Minibinder variants against a bacterial DNA-binding protein

The site on this bacterial DNA-binding protein posed a mixed chemical problem. A binder had to cover nonpolar side chains spread over an N-terminal segment and a set of strands, while accommodating exposed backbone and the charged residues around them.

Target sequence: MEMINIEDYKDSTLAKMSEQKKQTVPIEAKVALTIKEAAEYSNIGINKLESILRSPRCPFVLYVGKKKLVKRKEFEKYISDNIEI

Starting binder, a helical protein of 78 residues: SNEMREWLYWVDEVINRAIEQVVEKLSKGPVPKEELKQFVRDTRAGVRAQVRDLLSDRAMSVLSAKFQEEIDSIEAYQ

This is the structural model for those sequences.
């Protein structure tokens, strides 16, 4: 049984993530947004977005394991459909 | 702008969140290689299910390939 430890994984993975951060992509071109990006895109506060994302009926949350992203097109539809956020 | 360029860029946020989950799992101690690969496969399945109606077959393939790259990276360790 081969075991993976955090040090082996973390060093290689951090180098990869650092290289990816050099690329800039406009928010309107992304399918999935971080919560911070969604806040910037919409001018809705992060705390308000987090509240909506916790709702079991939130139509725009994307779960990656326990992590949350915002599906951009569904988020845009939600804003368009709801004038009292 | 061009949907092809959108597909090339957007998957990185999904992969980064998956990598964060792997790091968090490993922070609790070493994990068997096969278990870690299965954890990534399960994450891929969950993401694919949530975006199936939103992405073209090509975008789904790009997403799946990025997850496979991470699985292959885990296989290559020690």
């Amino acid at each position: 049984m081969e075991m993976i430890n955090i040090e082996d994984y973390k060093d290689s993975t951090l180098a990869k993530m650092s290289e990816q951060k050099k690329q800039t992509v406009p928010i309107e071109a992304k399918v999935a947004l971080t919560i911070k990006e969604a806040a910037e895109y919409s001018n809705i506060g992060i705390n308000k977005l987090e509240s909506i994302l916790r709702s079991p009926r939130c139509p725009f949350v994307l779960y990656v394991g326990k992590k949350k992203l915002v599906k951009r097109k569904e988020f845009e539809k939600y804003i368009s459909d709801n004038i009292e956020i | 702008s061009n949907e092809m360029r959108e597909w090339l860029y957007w998957v990185d946020e999904v992969i980064n969140r998956a990598i964060e989950q792997v790091v968090e799992k490993l922070s609790k101690g070493p994990v068997p290689k096969e278990e870690l690969k299965q954890f990534v496969r399960d994450t891929r399945a969950g993401v694919r299910a949530q975006v199936r109606d939103l992405l073209s077959d090509r975008a789904m393939s790009v997403l799946s390939a990025k997850f496979q790259e991470e699985i292959d990276s885990i296989e290559a360790y020690q």

All structures and binding outcomes here were predicted by computation, and none was measured. Each design was made from, and compared with, the best one so far, called the reference. The starting binder was the first reference.

1. Mutating E to K at position 20 and Q to F at position 78 was expected to hurt greatly. In binder helix 1, E20 had formed a salt bridge with target K67, while the terminal Q78 had no consistent partner. The variant could not be placed reliably on the target. Repulsion between lysines was a plausible cause, but neither mutation was tested alone.

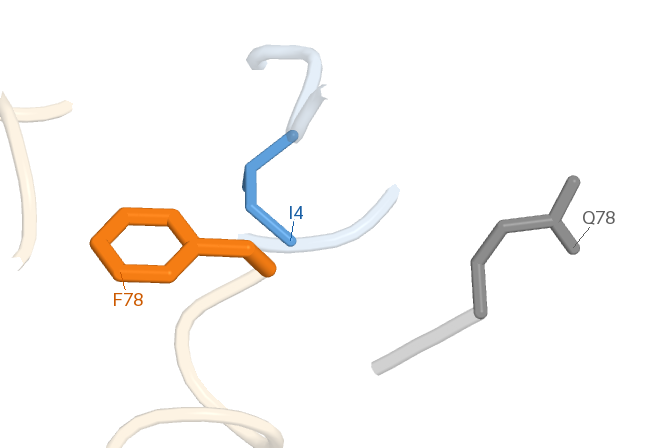
Q to F at position 78, overlaid on the reference pose near target I4, with the old side chain gray, the new one orange and target residues blue. Here and below, any dashes link polar atoms that lie close in one sampled model; the discussion ignores those that don't recur across predictions.

2. For Q to D at position 50, the predicted effect was strongly negative. From binder helix 2, Q50 had rested against target L62 and Y63 and hydrogen-bonded to the Y63 backbone. With aspartate, no dependable complex emerged. A shorter, negatively charged side chain may have been a poor partner for this strand.

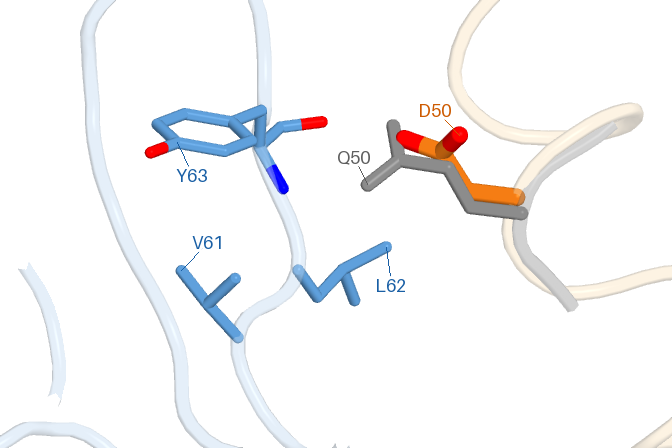
Q to D at position 50, overlaid on the reference pose beside target V61, L62 and Y63.

3. Combining I to L at position 19 with Q to D at position 50 was also expected to hurt badly. Binder I19, in helix 1, had lain against target Y9 and T13, and the variant's placement was uncertain. Aspartate alone had already produced a large loss, so little could be learned about leucine.

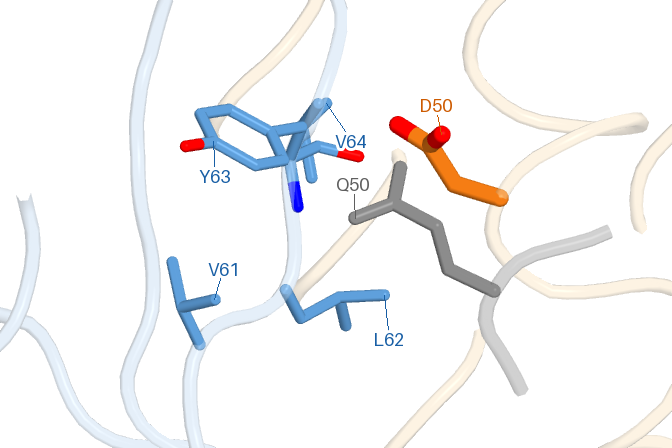
Q to D at position 50, with target V61 through V64.

4. E to Q at position 70 had a negative predicted effect. In binder helix 3, E70 had packed against and hydrogen-bonded to target Y9, and formed a salt bridge with target K16. Glutamine kept the size but removed the charge, and the binding arrangement became uncertain. Losing the salt bridge may have mattered in this reference.

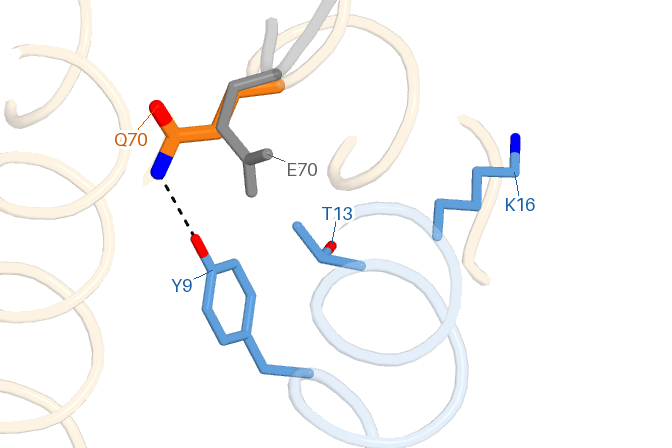
E to Q at position 70, with target Y9, T13 and K16.

5. Changing P to V at position 32 was expected to hurt severely. Binder P32 had contacted target M1 and M3, and its loop neighbors V31 and K33 had made backbone hydrogen bonds to target I4 and E2. The valine design gave no trustworthy pose. Proline's ring may have held the loop in shape for that pairing.

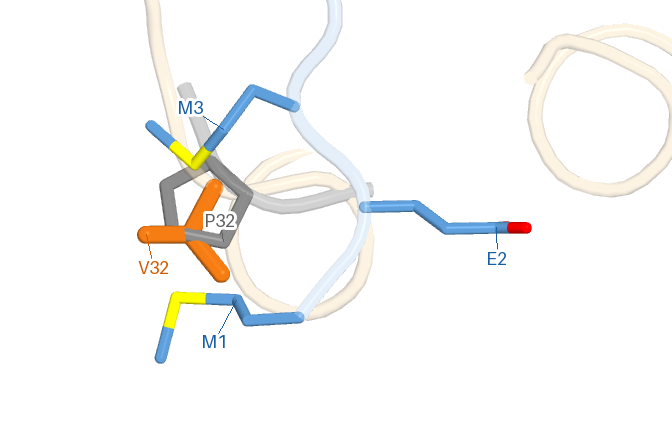
P to V at position 32, overlaid on the reference pose beside target M1, E2 and M3.

6. Y to I at position 77 was expected to help, and this design became the reference. Near the binder's C terminus, isoleucine met target I4, D8 and Y9, just as tyrosine had. The unchanged partners did not explain the gain, though a compact aliphatic group may have fitted among them more easily.

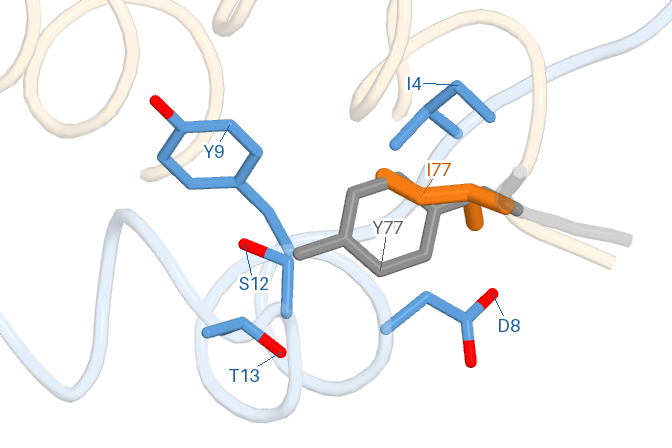
Y to I at position 77, with target I4, D8, Y9, S12 and T13.

7. The predicted effect of N to H at position 16 was negative. In the reference, this helix 1 asparagine had no persistent contact with the target. Histidine only grazed target M17, and binder E20 lost its salt bridge to target K67. The ring seemed to add bulk without useful packing.

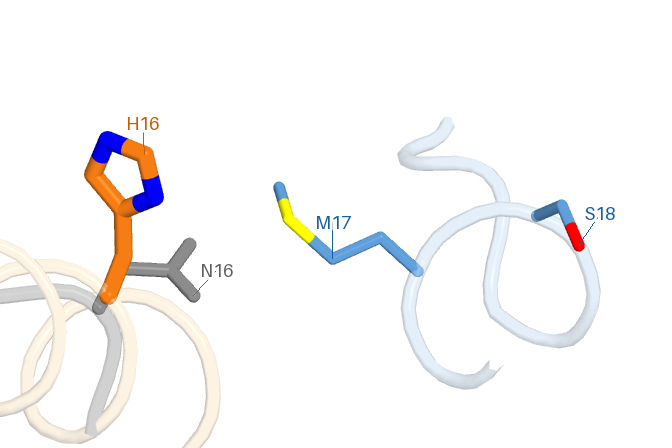
N to H at position 16, with target M17 and S18.

8. R to I at position 17 had a positive predicted effect and was carried forward. From helix 1, both side chains lay against target V64, K67 and L69. Isoleucine probably suited the two nonpolar residues and avoided a positive charge beside the lysine. The gain came even though target K67 lost its salt bridges with binder E20 and E24 and its contact with binder Q21.

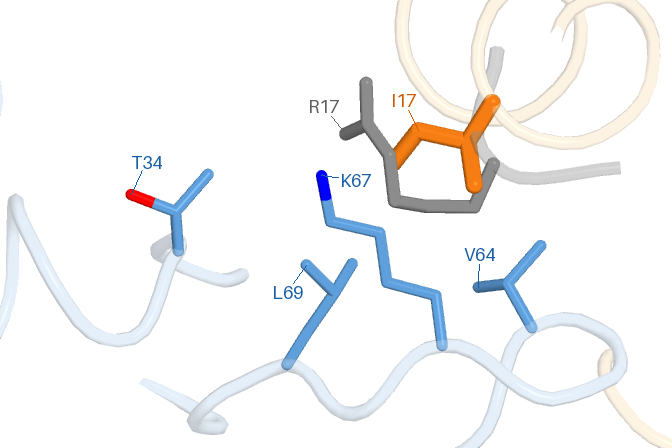
R to I at position 17, with target T34, V64, K67 and L69.

9. Together, E to H at position 6 and P to L at position 30 were expected to hurt. In helix 1, histidine kept the contact with target A29 and added V25. In the loop, leucine met target M3 and N5 as proline had. New contacts appeared, including a backbone hydrogen bond from binder G29 to target I6, but binder V22 and L26 left target Y9, and L26 also left target I4. That lost packing may have outweighed the additions, though neither mutation could be blamed alone.

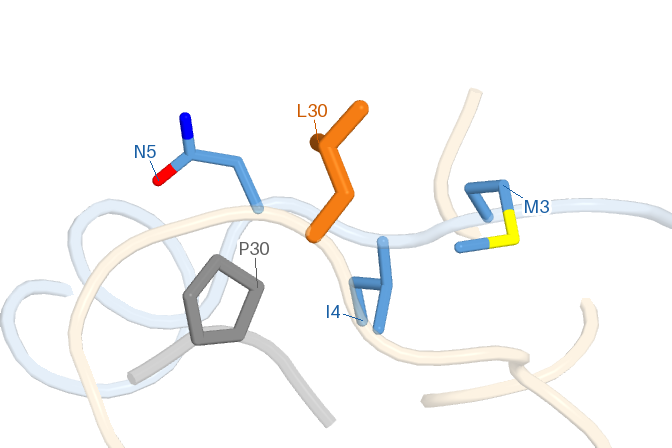
P to L at position 30, with target M3, I4 and N5.

10. Pairing E to A at position 6 with W to Q at position 7 was expected to help, and both entered the reference. Early in helix 1, alanine retained the contact with target A29, while glutamine settled against target V31, which tryptophan had only brushed. Smaller side chains may have eased the helix's approach, but their separate contributions were unknown.

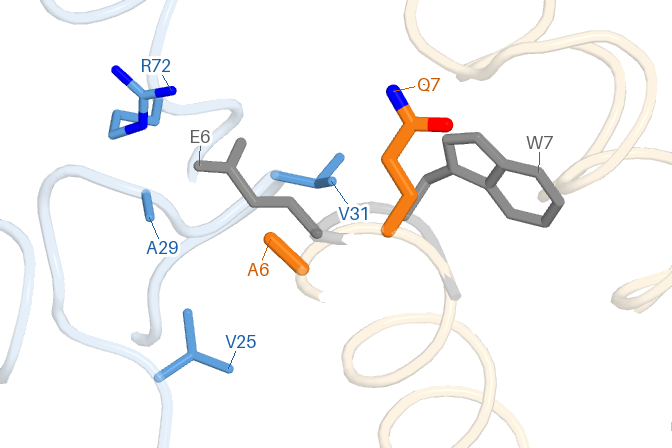
E to A at position 6 and W to Q at position 7, with target V25, A29, V31 and R72.

11. For W to L at position 10, the predicted effect was positive, giving a new reference. In helix 1, leucine kept tryptophan's contacts with target V31 and A32 but no longer reached L62. Binder Y9 gained target K30, and binder L54 replaced L55 against target V31. The smaller residue may have let the helices seat better, despite binder E13 now lying near the like charge of target E37.

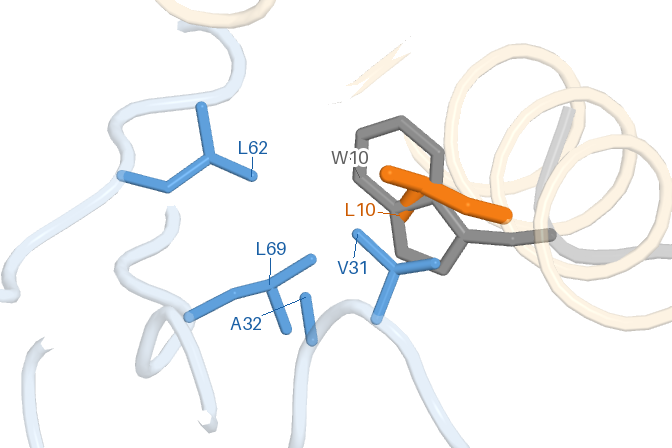
W to L at position 10, with target V31, A32, L62 and L69.

12. Mutating Q to D at both positions 21 and 50 was expected to hurt. Binder Q21 and Q50 had hydrogen-bonded to the backbone of target V64 and Y63, respectively. The aspartates lost both bonds and merely skimmed that stretch, and binder L10 lost target A32. Short acids again seemed ill suited to the strand, although position 21 was not tested alone.

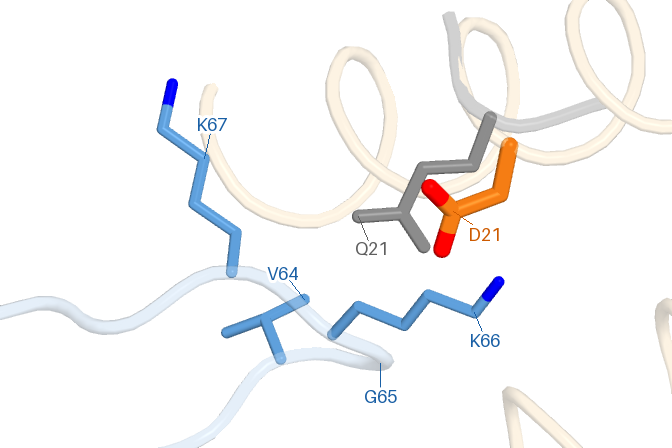
Q to D at position 21, with target V64, G65, K66 and K67.

13. I to M at position 74 with Q to A at position 78 was expected to make little difference, so the reference stayed. In helix 3, methionine added target I4 to the existing contact with target Y9. Alanine gave up a faint touch on target E2. Either both changes mattered little or they offset each other.

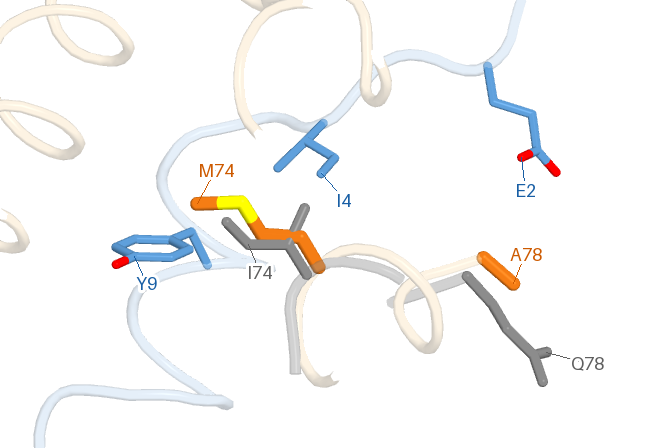
I to M at position 74 and Q to A at position 78, with target E2, I4 and Y9.

14. E to M at position 70 had a neutral predicted effect and was not kept. Methionine lost the hydrogen bond to target Y9 and hardly reached that residue, while binder V23 and L54 gained target I6 and L62. Unlike in design 4, the reference had no salt bridge from E70 to target K16, which may explain why the charge was dispensable.

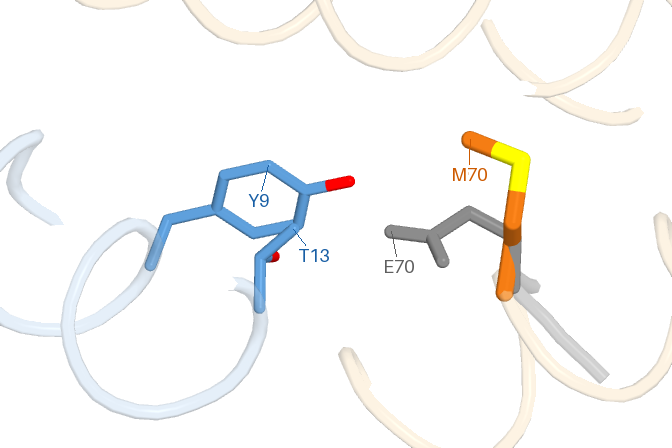
E to M at position 70, with target Y9 and T13.

15. Y to A at position 9 plus Q to R at position 50 was expected neither to help nor to hurt, and the reference stood. Binder Y9 had covered target Q23, V25 and K30, whereas alanine only grazed V25. Arginine stayed against target Y63 without the backbone hydrogen bond, and binder E13 was no longer close to target E37. Compensation was possible, but the result suggested that aspartate's problem at position 50 went beyond a lost hydrogen bond.

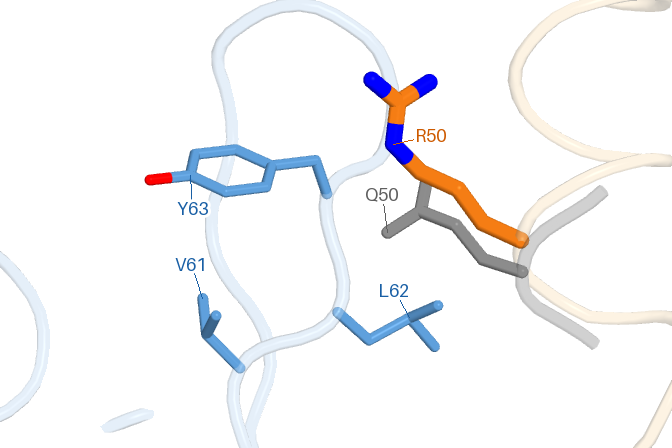
Q to R at position 50, with target V61, L62 and Y63.

16. E to Y at position 70 left the prediction about the same and was not adopted. Tyrosine preserved both the packing and the hydrogen bond with target Y9. However, binder I19 and I74 lost contact with that residue, and binder I77 with target S12. The larger ring apparently redistributed the packing without improving it.

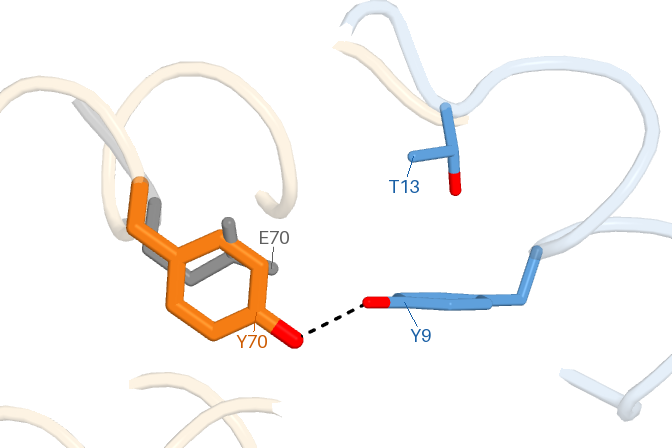
E to Y at position 70, with target Y9 and T13.

Design 11 was the best overall, with predicted binding far better than that of the start. It carried E to A at position 6, W to Q at position 7, W to L at position 10, R to I at position 17 and Y to I at position 77.

Final sequence: SNEMRAQLYLVDEVINIAIEQVVEKLSKGPVPKEELKQFVRDTRAGVRAQVRDLLSDRAMSVLSAKFQEEIDSIEAIQ

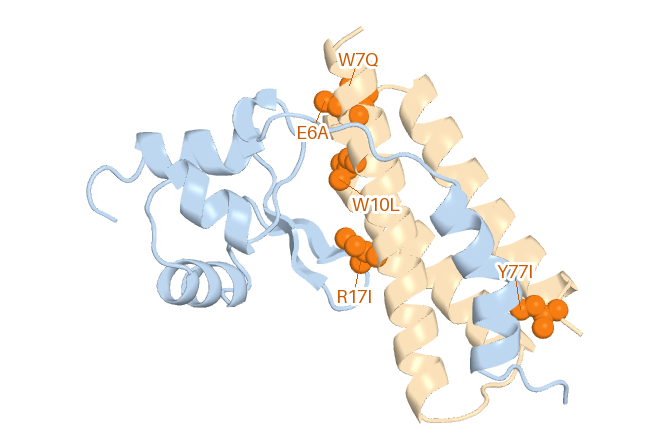
The final complex, with the target pale blue, the binder pale orange and side chains that differ from the start as orange spheres.

The predictions favored medium-sized aliphatic side chains on this target's nonpolar patches: binder L10 against target V31 and A32, binder I17 against target V64 and L69, and binder I77 against target I4 and Y9. They also favored the smaller A6 and Q7 as a pair. Binder I19, V22, V23, L26 and I74 supplied nonpolar packing around target Y9, while the loop around binder P32 paired with the target's N-terminal backbone and fared much better with proline than with valine.

Beside target L62 to V64, the predictions favored keeping glutamine at binder positions 21 and 50, with arginine tolerated at 50 in one combination. Position 70 accepted glutamate, methionine or tyrosine in the final background, although glutamine was unfavorable in the starting one. The changes to avoid were aspartate at 50, valine at 32, histidine at 16 and, less certainly, lysine at 20 or mutations that drew binder V22 and L26 away from target Y9.